# Reshaping a minibinder for an Hpt domain

The starting design is a 94-residue minibinder that lays its first two helices against a mostly helical surface of an Hpt domain-containing protein from Calditrichota. Nothing here is measured: every structure and binding effect is a computational prediction.

Target: MHDTIIDQQELMERIGGDMELLEELLELFEEDYPELLASIQHAIEIQDGESLKRSAHTLKGAVGNFAALKAHALAFELEKKGEAGDFSDASTLLTQLESAIHEFKDALKALAPSV

Starting binder: SEEEEEEEEEEIKRRLRREILRIIKILLEYKAYLQYEYSDDDPLFIRLEKLLRRAIELYRRAREPDADTEEILEEIRELKPAVKELIEEIERRQ

Backbone model:
């Protein structure tokens, strides 16, 4: 159970403290993640384990860009469920993942002050 | 006209920065994958770190107002095959 929203030290090390780069990576994530969440939701609805595994794996990598430990762990749980063909609690995990994504996006915006 | 040429050059610079940004994005995604599946001592992780550092430095250079677009493009041409080779090797482990 990881409650850490973002590992800030790891994030800053990965991007070399470059806040403009961080903002641009976040913009790319904002463009991409809704389709990934929709793909995960669809895979759960039709109980397609391979599709769930692949979509969750992609989203896991995407949130990993930001050292978003909580979101990463939730995406990893969905990936493992897809690999196992186990859809128990998958919808609950997806809801938690979506909430964790909003949390880390808010945390990133606090690191990049508006002005 | 000079205005049209300046707009074309800025569009080229924007496309180069975007291309580098996509390289950084994919390297970060695979870095997260390797960190959870393998150790930090793995040769693939070390190669990835070097490429990521190169890509971030190249991105910063590409943001400079006086960026040399020909130099940036040449660095992208070297970087892309190295990234592709790394990703293919990571995928072979799966």
């Amino acid at each position: 159970m990881h409650d850490t929203i973002i590992d800030q030290q790891e994030l800053m090390e990965r991007i070399g403290g470059d806040m403009e780069l961080l903002e641009e990576l976040l913009e790319l994530f904002e463009e991409d993640y809704p389709e990934l969440l929709a793909s995960i939701q669809h895979a759960i609805e039709i109980q397609d384990g391979e599709s769930l595994k692949r979509s969750a794996h992609t989203l896991k990598g995407a949130v990993g860009n930001f050292a978003a430990l909580k979101a990463h762990a939730l995406a990893f749980e969905l990936e493992k469920k897809g690999e196992a063909g186990d859809f128990s609690d998958a919808s609950t995990l997806l809801t938690q993942l979506e909430s964790a994504i909003h949390e880390f996006k808010d945390a990133l915006k606090a690191l990049a002050p508006s002005v | 006209s000079e205005e049209e040429e300046e707009e074309e050059e800025e569009e080229i610079k924007r496309r180069l920065r975007r291309e580098i940004l996509r390289i950084i994005k994919i390297l970060l995604e695979y870095k997260a994958y390797l960190q959870y599946e393998y150790s930090d001592d793995d040769p693939l992780f070390i190669r990835l770190e070097k490429l990521l550092r190169r890509a971030i430095e190249l991105y910063r250079r590409a943001r400079e107002p006086d960026a040399d677009t020909e130099e940036i493009l040449e660095e992208i041409r070297e970087l892309k095959p190295a990234v592709k080779e790394l990703i293919e090797e990571i995928e072979r482990r799966q």

On binder helix 1, Arg18 pairs with target Glu31, Leu21 rests against target Glu24, Leu25 and Leu28, and later turns reach target Arg14 and Asn65. Helix 2 covers target Leu21 and offers arginines to target Asp18 and Glu20.

Every swap alters the binder, starting from the parent sequence, the best design so far. Target residues are always labelled as such.

## Trial 1

Gln35 hydrogen-bonds to target Arg14, which Leu52 grazes. What follows from Gln35 to Arg with Leu52 to Gln?

Result: Predicted binding is about unchanged, and the parent stays. Arg35 pairs with target Glu10 and Gln52 bonds to target Arg14's backbone, but repulsion between the arginines may offset these gains.

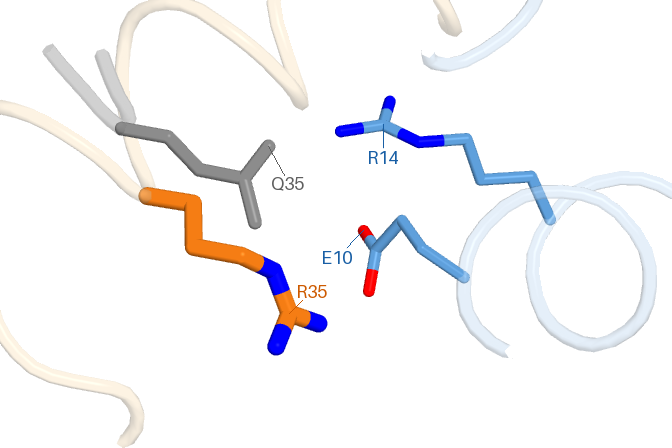
Gln35 to Arg by target Glu10 and Arg14, with the old side chain gray, the new orange and the target blue. The close-ups each come from a single predicted structure, whose polar contacts are dashed; the text counts only contacts that most of the models share.

## Trial 2

Leu21 lies against target Glu24, Leu25 and Leu28. How does Leu21 to Ala fare?

Result: It is predicted to bind better and is kept. Ala21 still touches target Glu24, Arg18 now pairs with that glutamate, and Lys25 reaches target Leu28, although Tyr59 loses a hydrogen bond. A smaller side chain probably lets helix 1 settle more comfortably.

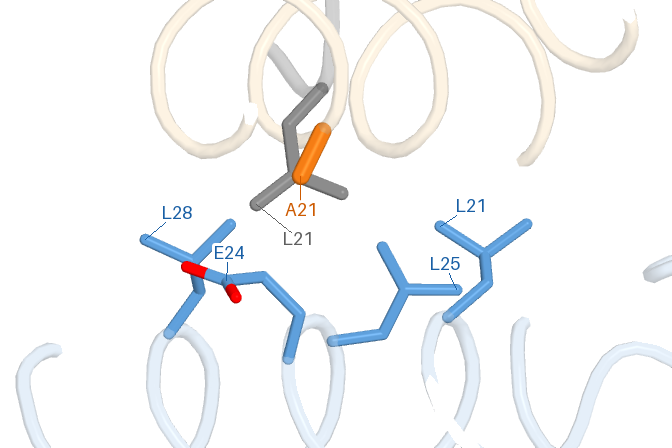
Leu21 to Ala among target Leu21, Glu24, Leu25 and Leu28.

## Trial 3

Leu28 contacts target Arg14 and Asn65, Lys31 skims target Arg14, and Tyr59 covers target Leu21. What about Leu28 to Tyr, Lys31 to Val and Tyr59 to Arg?

Result: The calculation strongly disfavors the set, which is dropped. No reliable pose emerges, so contacts cannot explain the loss.

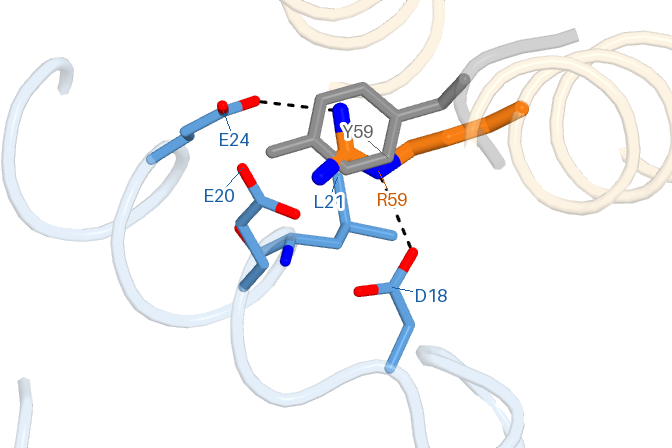
Tyr59 to Arg by target Asp18, Glu20, Leu21 and Glu24.

## Trial 4

Ala21 sits against target Glu24. What does Ala21 to Gln do?

Result: The variant is predicted to bind far more weakly, so alanine stays. Its placement is uncertain, but a longer, polar side chain may not fit beside the target's leucines.

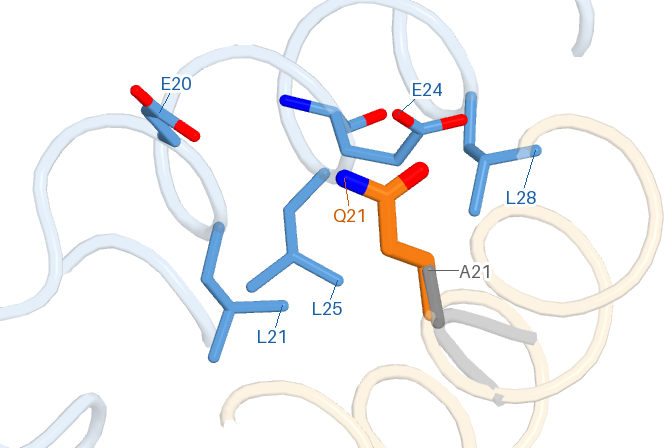
Ala21 to Gln, overlaid on the parent's pose, near target Leu21, Glu24 and Leu25.

## Trial 5

In the parent sequence, Tyr36 on helix 1 touches target Phe76. Does Tyr36 to Phe, which removes a hydroxyl, matter?

Result: The predicted effect is roughly neutral, and tyrosine stays. Phe36 makes no lasting contact, suggesting that this position contributes little.

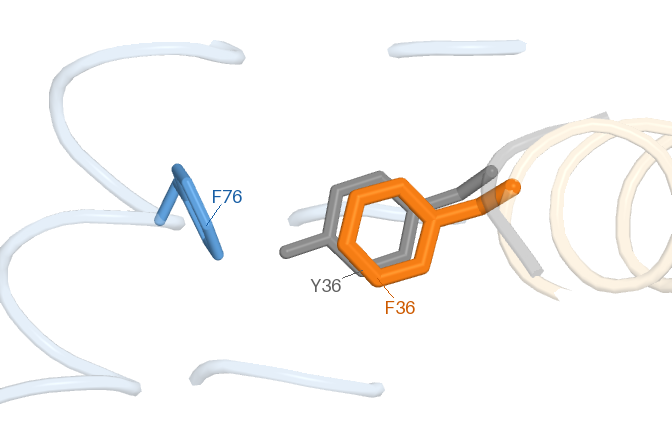
Tyr36 to Phe beside target Phe76.

## Trial 6

On helix 2, Ile56 meets target Ile15 and Tyr59 meets target Leu21. What comes of Ile56 to His with Tyr59 to Phe?

Result: The pair is favored by the calculation and carried forward. His56 keeps the contact with target Ile15, while Phe59 spreads over target Asp18, Glu20, Leu21 and Glu24. Glu29 gains a hydrogen bond to target Asn65, though Ala21 and Lys25 lose contacts. The ring may seat better without its hydroxyl, but neither swap is tested alone.

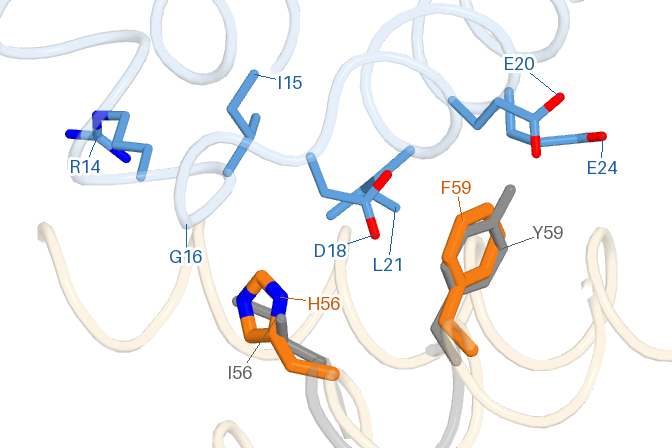
Ile56 to His and Tyr59 to Phe by target Ile15, Asp18, Glu20, Leu21 and Glu24.

## Trial 7

Leu28 leans on target Arg14, and Phe59 covers the patch around target Leu21. How do Leu28 to Arg and Phe59 to Asn compare?

Result: The predicted effect is strongly negative, and both are discarded. Arg28 hydrogen-bonds to target Asn65 and target Arg14's backbone, but brings positive charges together. Asn59 trades the ring's packing for a hydrogen bond to target Asp18. Repulsion and lost packing probably outweigh the new bonds.

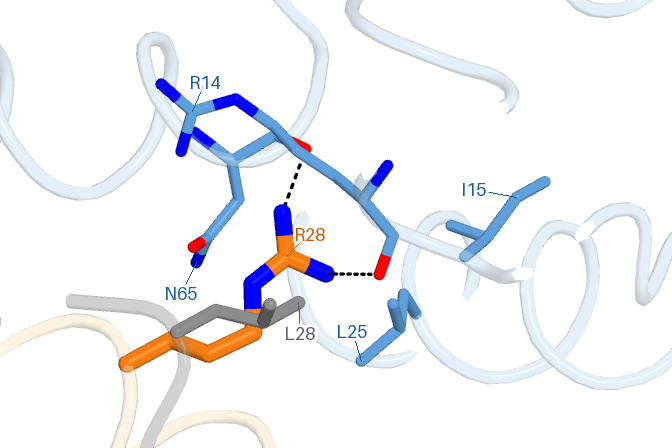
Leu28 to Arg among target Arg14, Ile15, Leu25 and Asn65.

## Trial 8

Ala21 now only brushes target Leu21, Glu24, Leu25 and Leu28, while His56 contacts target Ile15. What happens with Ala21 to Trp and His56 to Met?

Result: The pair is predicted to bind far worse and is set aside, with no dependable pose. Crowding at position 21 would fit the leucine and glutamine results, though Met56 may share the blame.

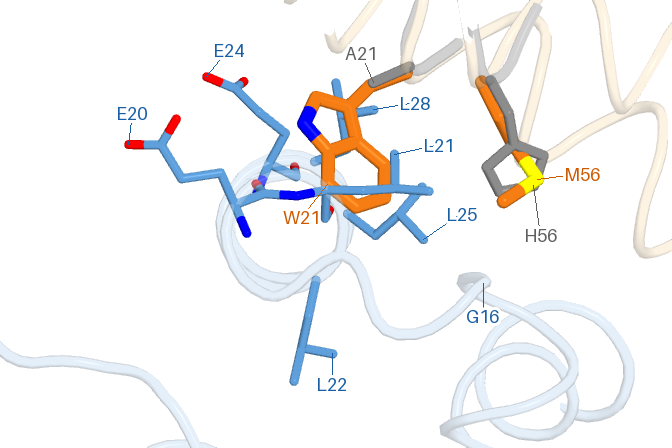
Ala21 to Trp and His56 to Met, overlaid on the parent's pose, near target Gly16, Leu21 and Leu25.

## Trial 9

Lys25 hovers near target Leu25, Leu28, Asp32 and Asn65. Does Lys25 to Arg change anything?

Result: The variant is predicted to bind more tightly and becomes the parent sequence. Arg25 lies along target Leu28 and forms a salt bridge with target Asp32. Arginine's longer reach and broad charged tip likely allow both at once.

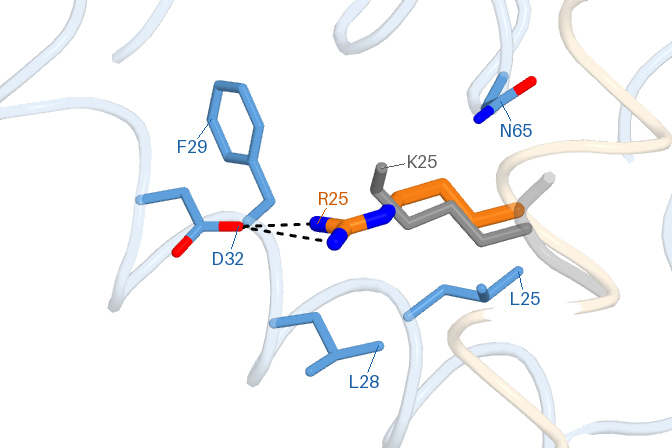
Lys25 to Arg by target Leu28, Asp32 and Asn65.

## Trial 10

Arg25 engages target Leu28 and Asp32, and Ala32 just reaches target Arg14. What do Arg25 to His and Ala32 to Trp bring?

Result: They are heavily disfavored by the calculation and dropped. His25 contacts target Ala62 and Asn65 instead, Trp32 lies against target Arg14, and Glu29 loses its hydrogen bond to target Asn65. The missing salt bridge, the added bulk or both may be responsible.

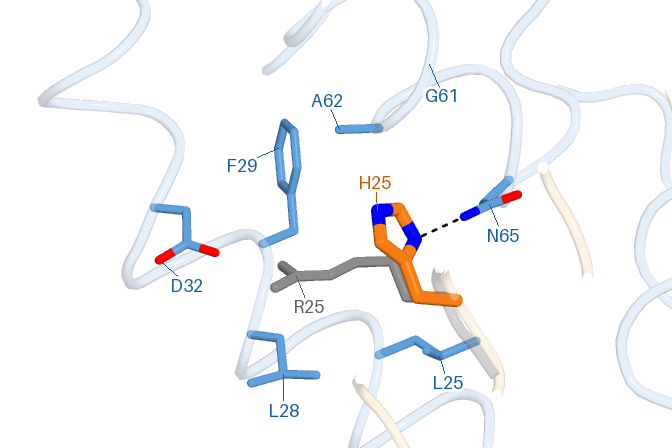
Arg25 to His among target Leu28, Asp32, Ala62 and Asn65.

## Trial 11

Ala32 grazes target Arg14, Gln35 now lacks a steady partner, and Arg63 pairs with target Asp18 and Glu20. What of Ala32 to Asp, Gln35 to Arg and Arg63 to Lys?

Result: The predicted effect is positive, and all are kept. Asp32 forms a salt bridge with target Arg14, as does Arg35 with target Glu10, while Lys63 retains arginine's partners. His56 also bonds to target Arg14's backbone. The new aspartate may ease the repulsion suspected in trial 1, though no swap is isolated.

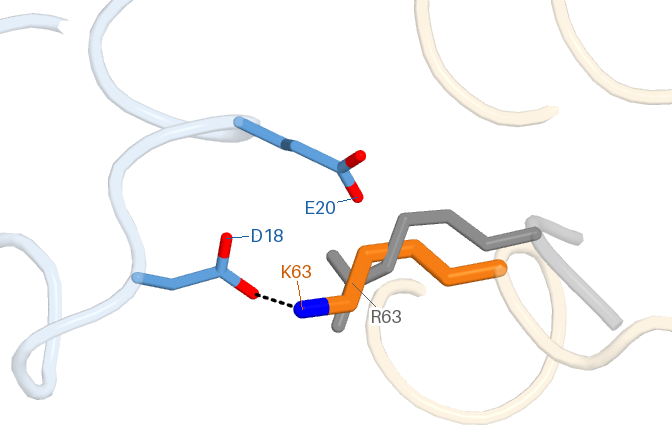
Arg63 to Lys beside target Asp18 and Glu20.

## Trial 12

Ile24 touches target Leu21, Asp32 pairs with target Arg14, and Lys63 with target Asp18 and Glu20. Where do Ile24 to Ala, Asp32 to Glu and Lys63 to Arg lead?

Result: This variant is predicted to bind worse, so the parent stands. The salt bridges survive, but Ala24 scarcely reaches target Leu21, Arg35 sits near target Arg14, and Glu29 loses its hydrogen bond. Reduced hydrophobic contact is one plausible cause.

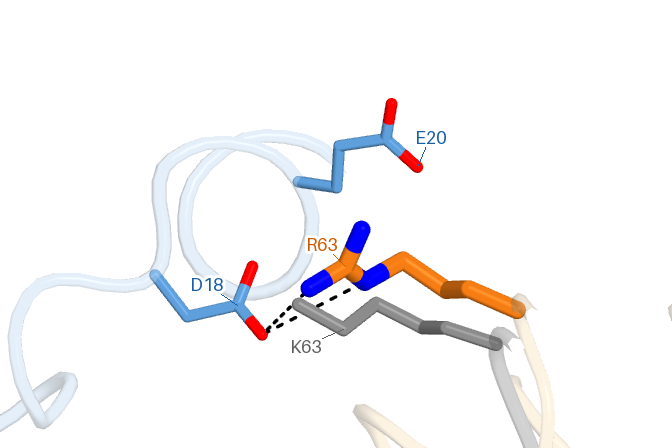
Lys63 to Arg beside target Asp18 and Glu20.

## Trial 13

Arg25 contacts target Leu28 and Asp32, Glu29 meets target Gly61 and Asn65, and Lys63 holds target Asp18 and Glu20. How do Arg25 to Ala, Glu29 to Pro and Lys63 to Arg fare?

Result: The calculation finds little difference, and none is adopted. Ala25 gives up the salt bridge but makes a backbone hydrogen bond with target Asn65, against which Pro29 and Leu28 now rest. Arg63 keeps lysine's partners. The gains may balance the losses.

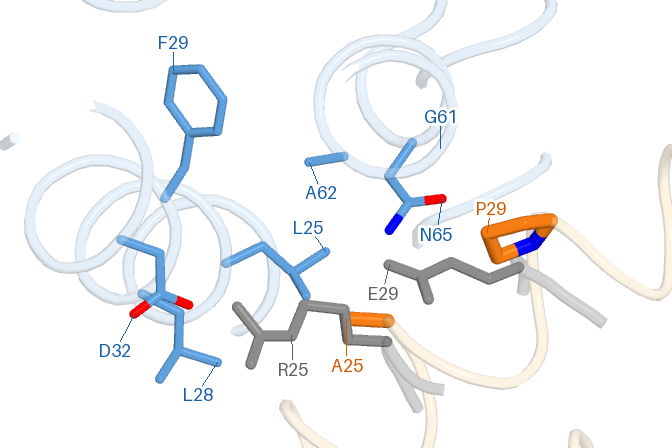
Arg25 to Ala and Glu29 to Pro near target Leu28, Asp32, Gly61 and Asn65.

## Trial 14

Ile24 contacts target Leu21, while Glu29 touches target Gly61 and hydrogen-bonds to target Asn65. What follows from Ile24 to Val with Glu29 to Leu?

Result: Predicted to bind better, the pair joins the parent sequence. Val24 touches target Leu21 and Leu25. Leu29 covers target Gly61 and Asn65, with a backbone hydrogen bond to the latter, which Arg25 and Leu28 also engage. Snugger nonpolar packing is a likely reason, though the credit cannot be divided.

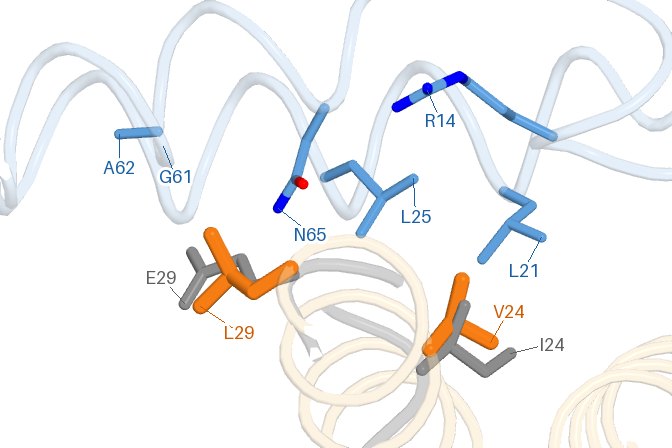
Ile24 to Val and Glu29 to Leu near target Leu21, Leu25, Gly61 and Asn65.

## Trial 15

Neither Ser1, at the chain's start, nor Lys84, on helix 3, steadily contacts the target. What do Ser1 to His and Lys84 to Glu do?

Result: Predicted binding hardly moves, and the parent remains. The new residues also find no partner, which probably explains it.

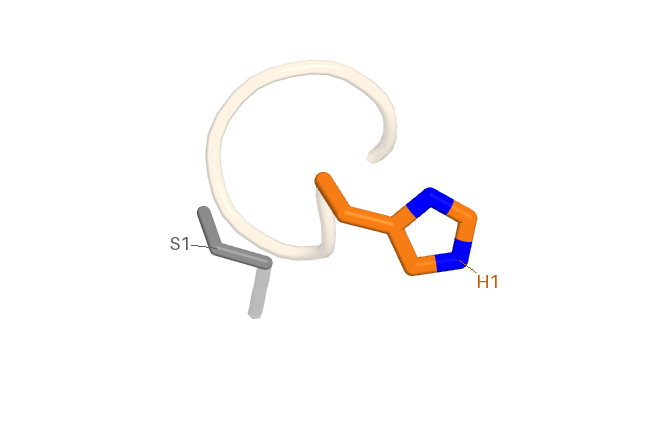
Ser1 to His, with the old binder overlaid on the new pose and no target residue nearby.

## Trial 16

Arg22 on helix 1 rests on target Leu28. How does Arg22 to Lys compare?

Result: The calculation rates them about equally, so arginine stays. Lys22 makes the same contact, suggesting that either hydrocarbon stem serves, although Arg18 loses a salt bridge to target Glu27.

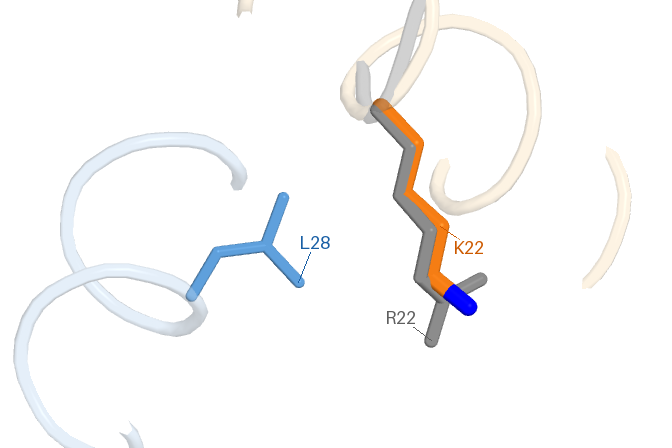
Arg22 to Lys beside target Leu28.

## Trial 17

Glu3 on helix 1 and Lys80 on helix 3 lack steady target partners. What about Glu3 to Ser with Lys80 to Arg?

Result: The predicted effect is negligible, presumably because both stay outside the interface. Neither is kept.

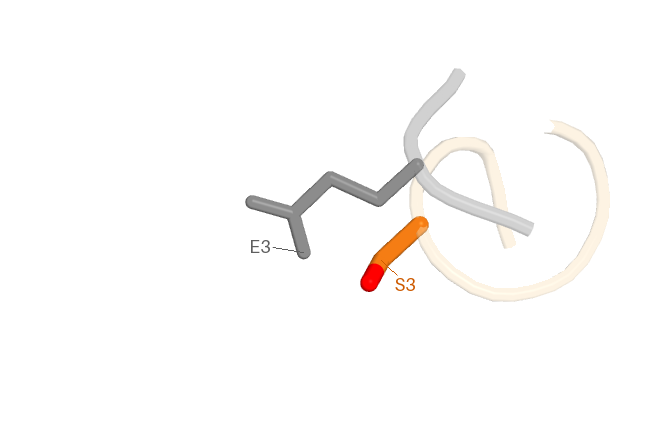
Glu3 to Ser, with no target residue close enough to show.

## What the target wants

The best design comes from trial 14 and is predicted to bind far better than the start, with a confidently modelled interface. It carries Ala21, Val24, Arg25, Leu29, Asp32, Arg35, His56, Phe59 and Lys63.

Final binder: SEEEEEEEEEEIKRRLRREIARIVRILLLYKDYLRYEYSDDDPLFIRLEKLLRRAHELFRRAKEPDADTEEILEEIRELKPAVKELIEEIERRQ

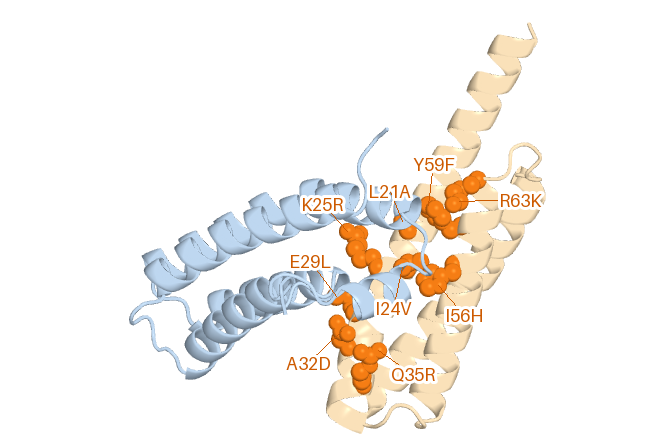
The final complex, target pale blue and binder pale orange, with changed side chains as orange spheres.

The predictions favor a close-fitting nonpolar center: small Ala21, Val24 against target Leu21 and Leu25, Leu28 and Leu29 around target Asn65, and Phe59 over target Leu21. Alongside, His56 meets target Ile15 and the neighboring backbone.

Around this center they favor complementary charges: Arg18 for target Glu24, Glu27 and Glu31; Arg25 for target Asp32; Asp32 for target Arg14; Arg35 for target Glu10; and a basic residue at 63 for target Asp18 and Glu20. Of the retained swaps, only those at 21 and 25 are tested alone.

The predictions argue against larger side chains at 21 and, less certainly because those swaps come in groups, against shrinking 24 to alanine or putting polar residues in place of Leu28 and the ring at 59. Extra hydrogen bonds do not appear to repay the loss of that packing.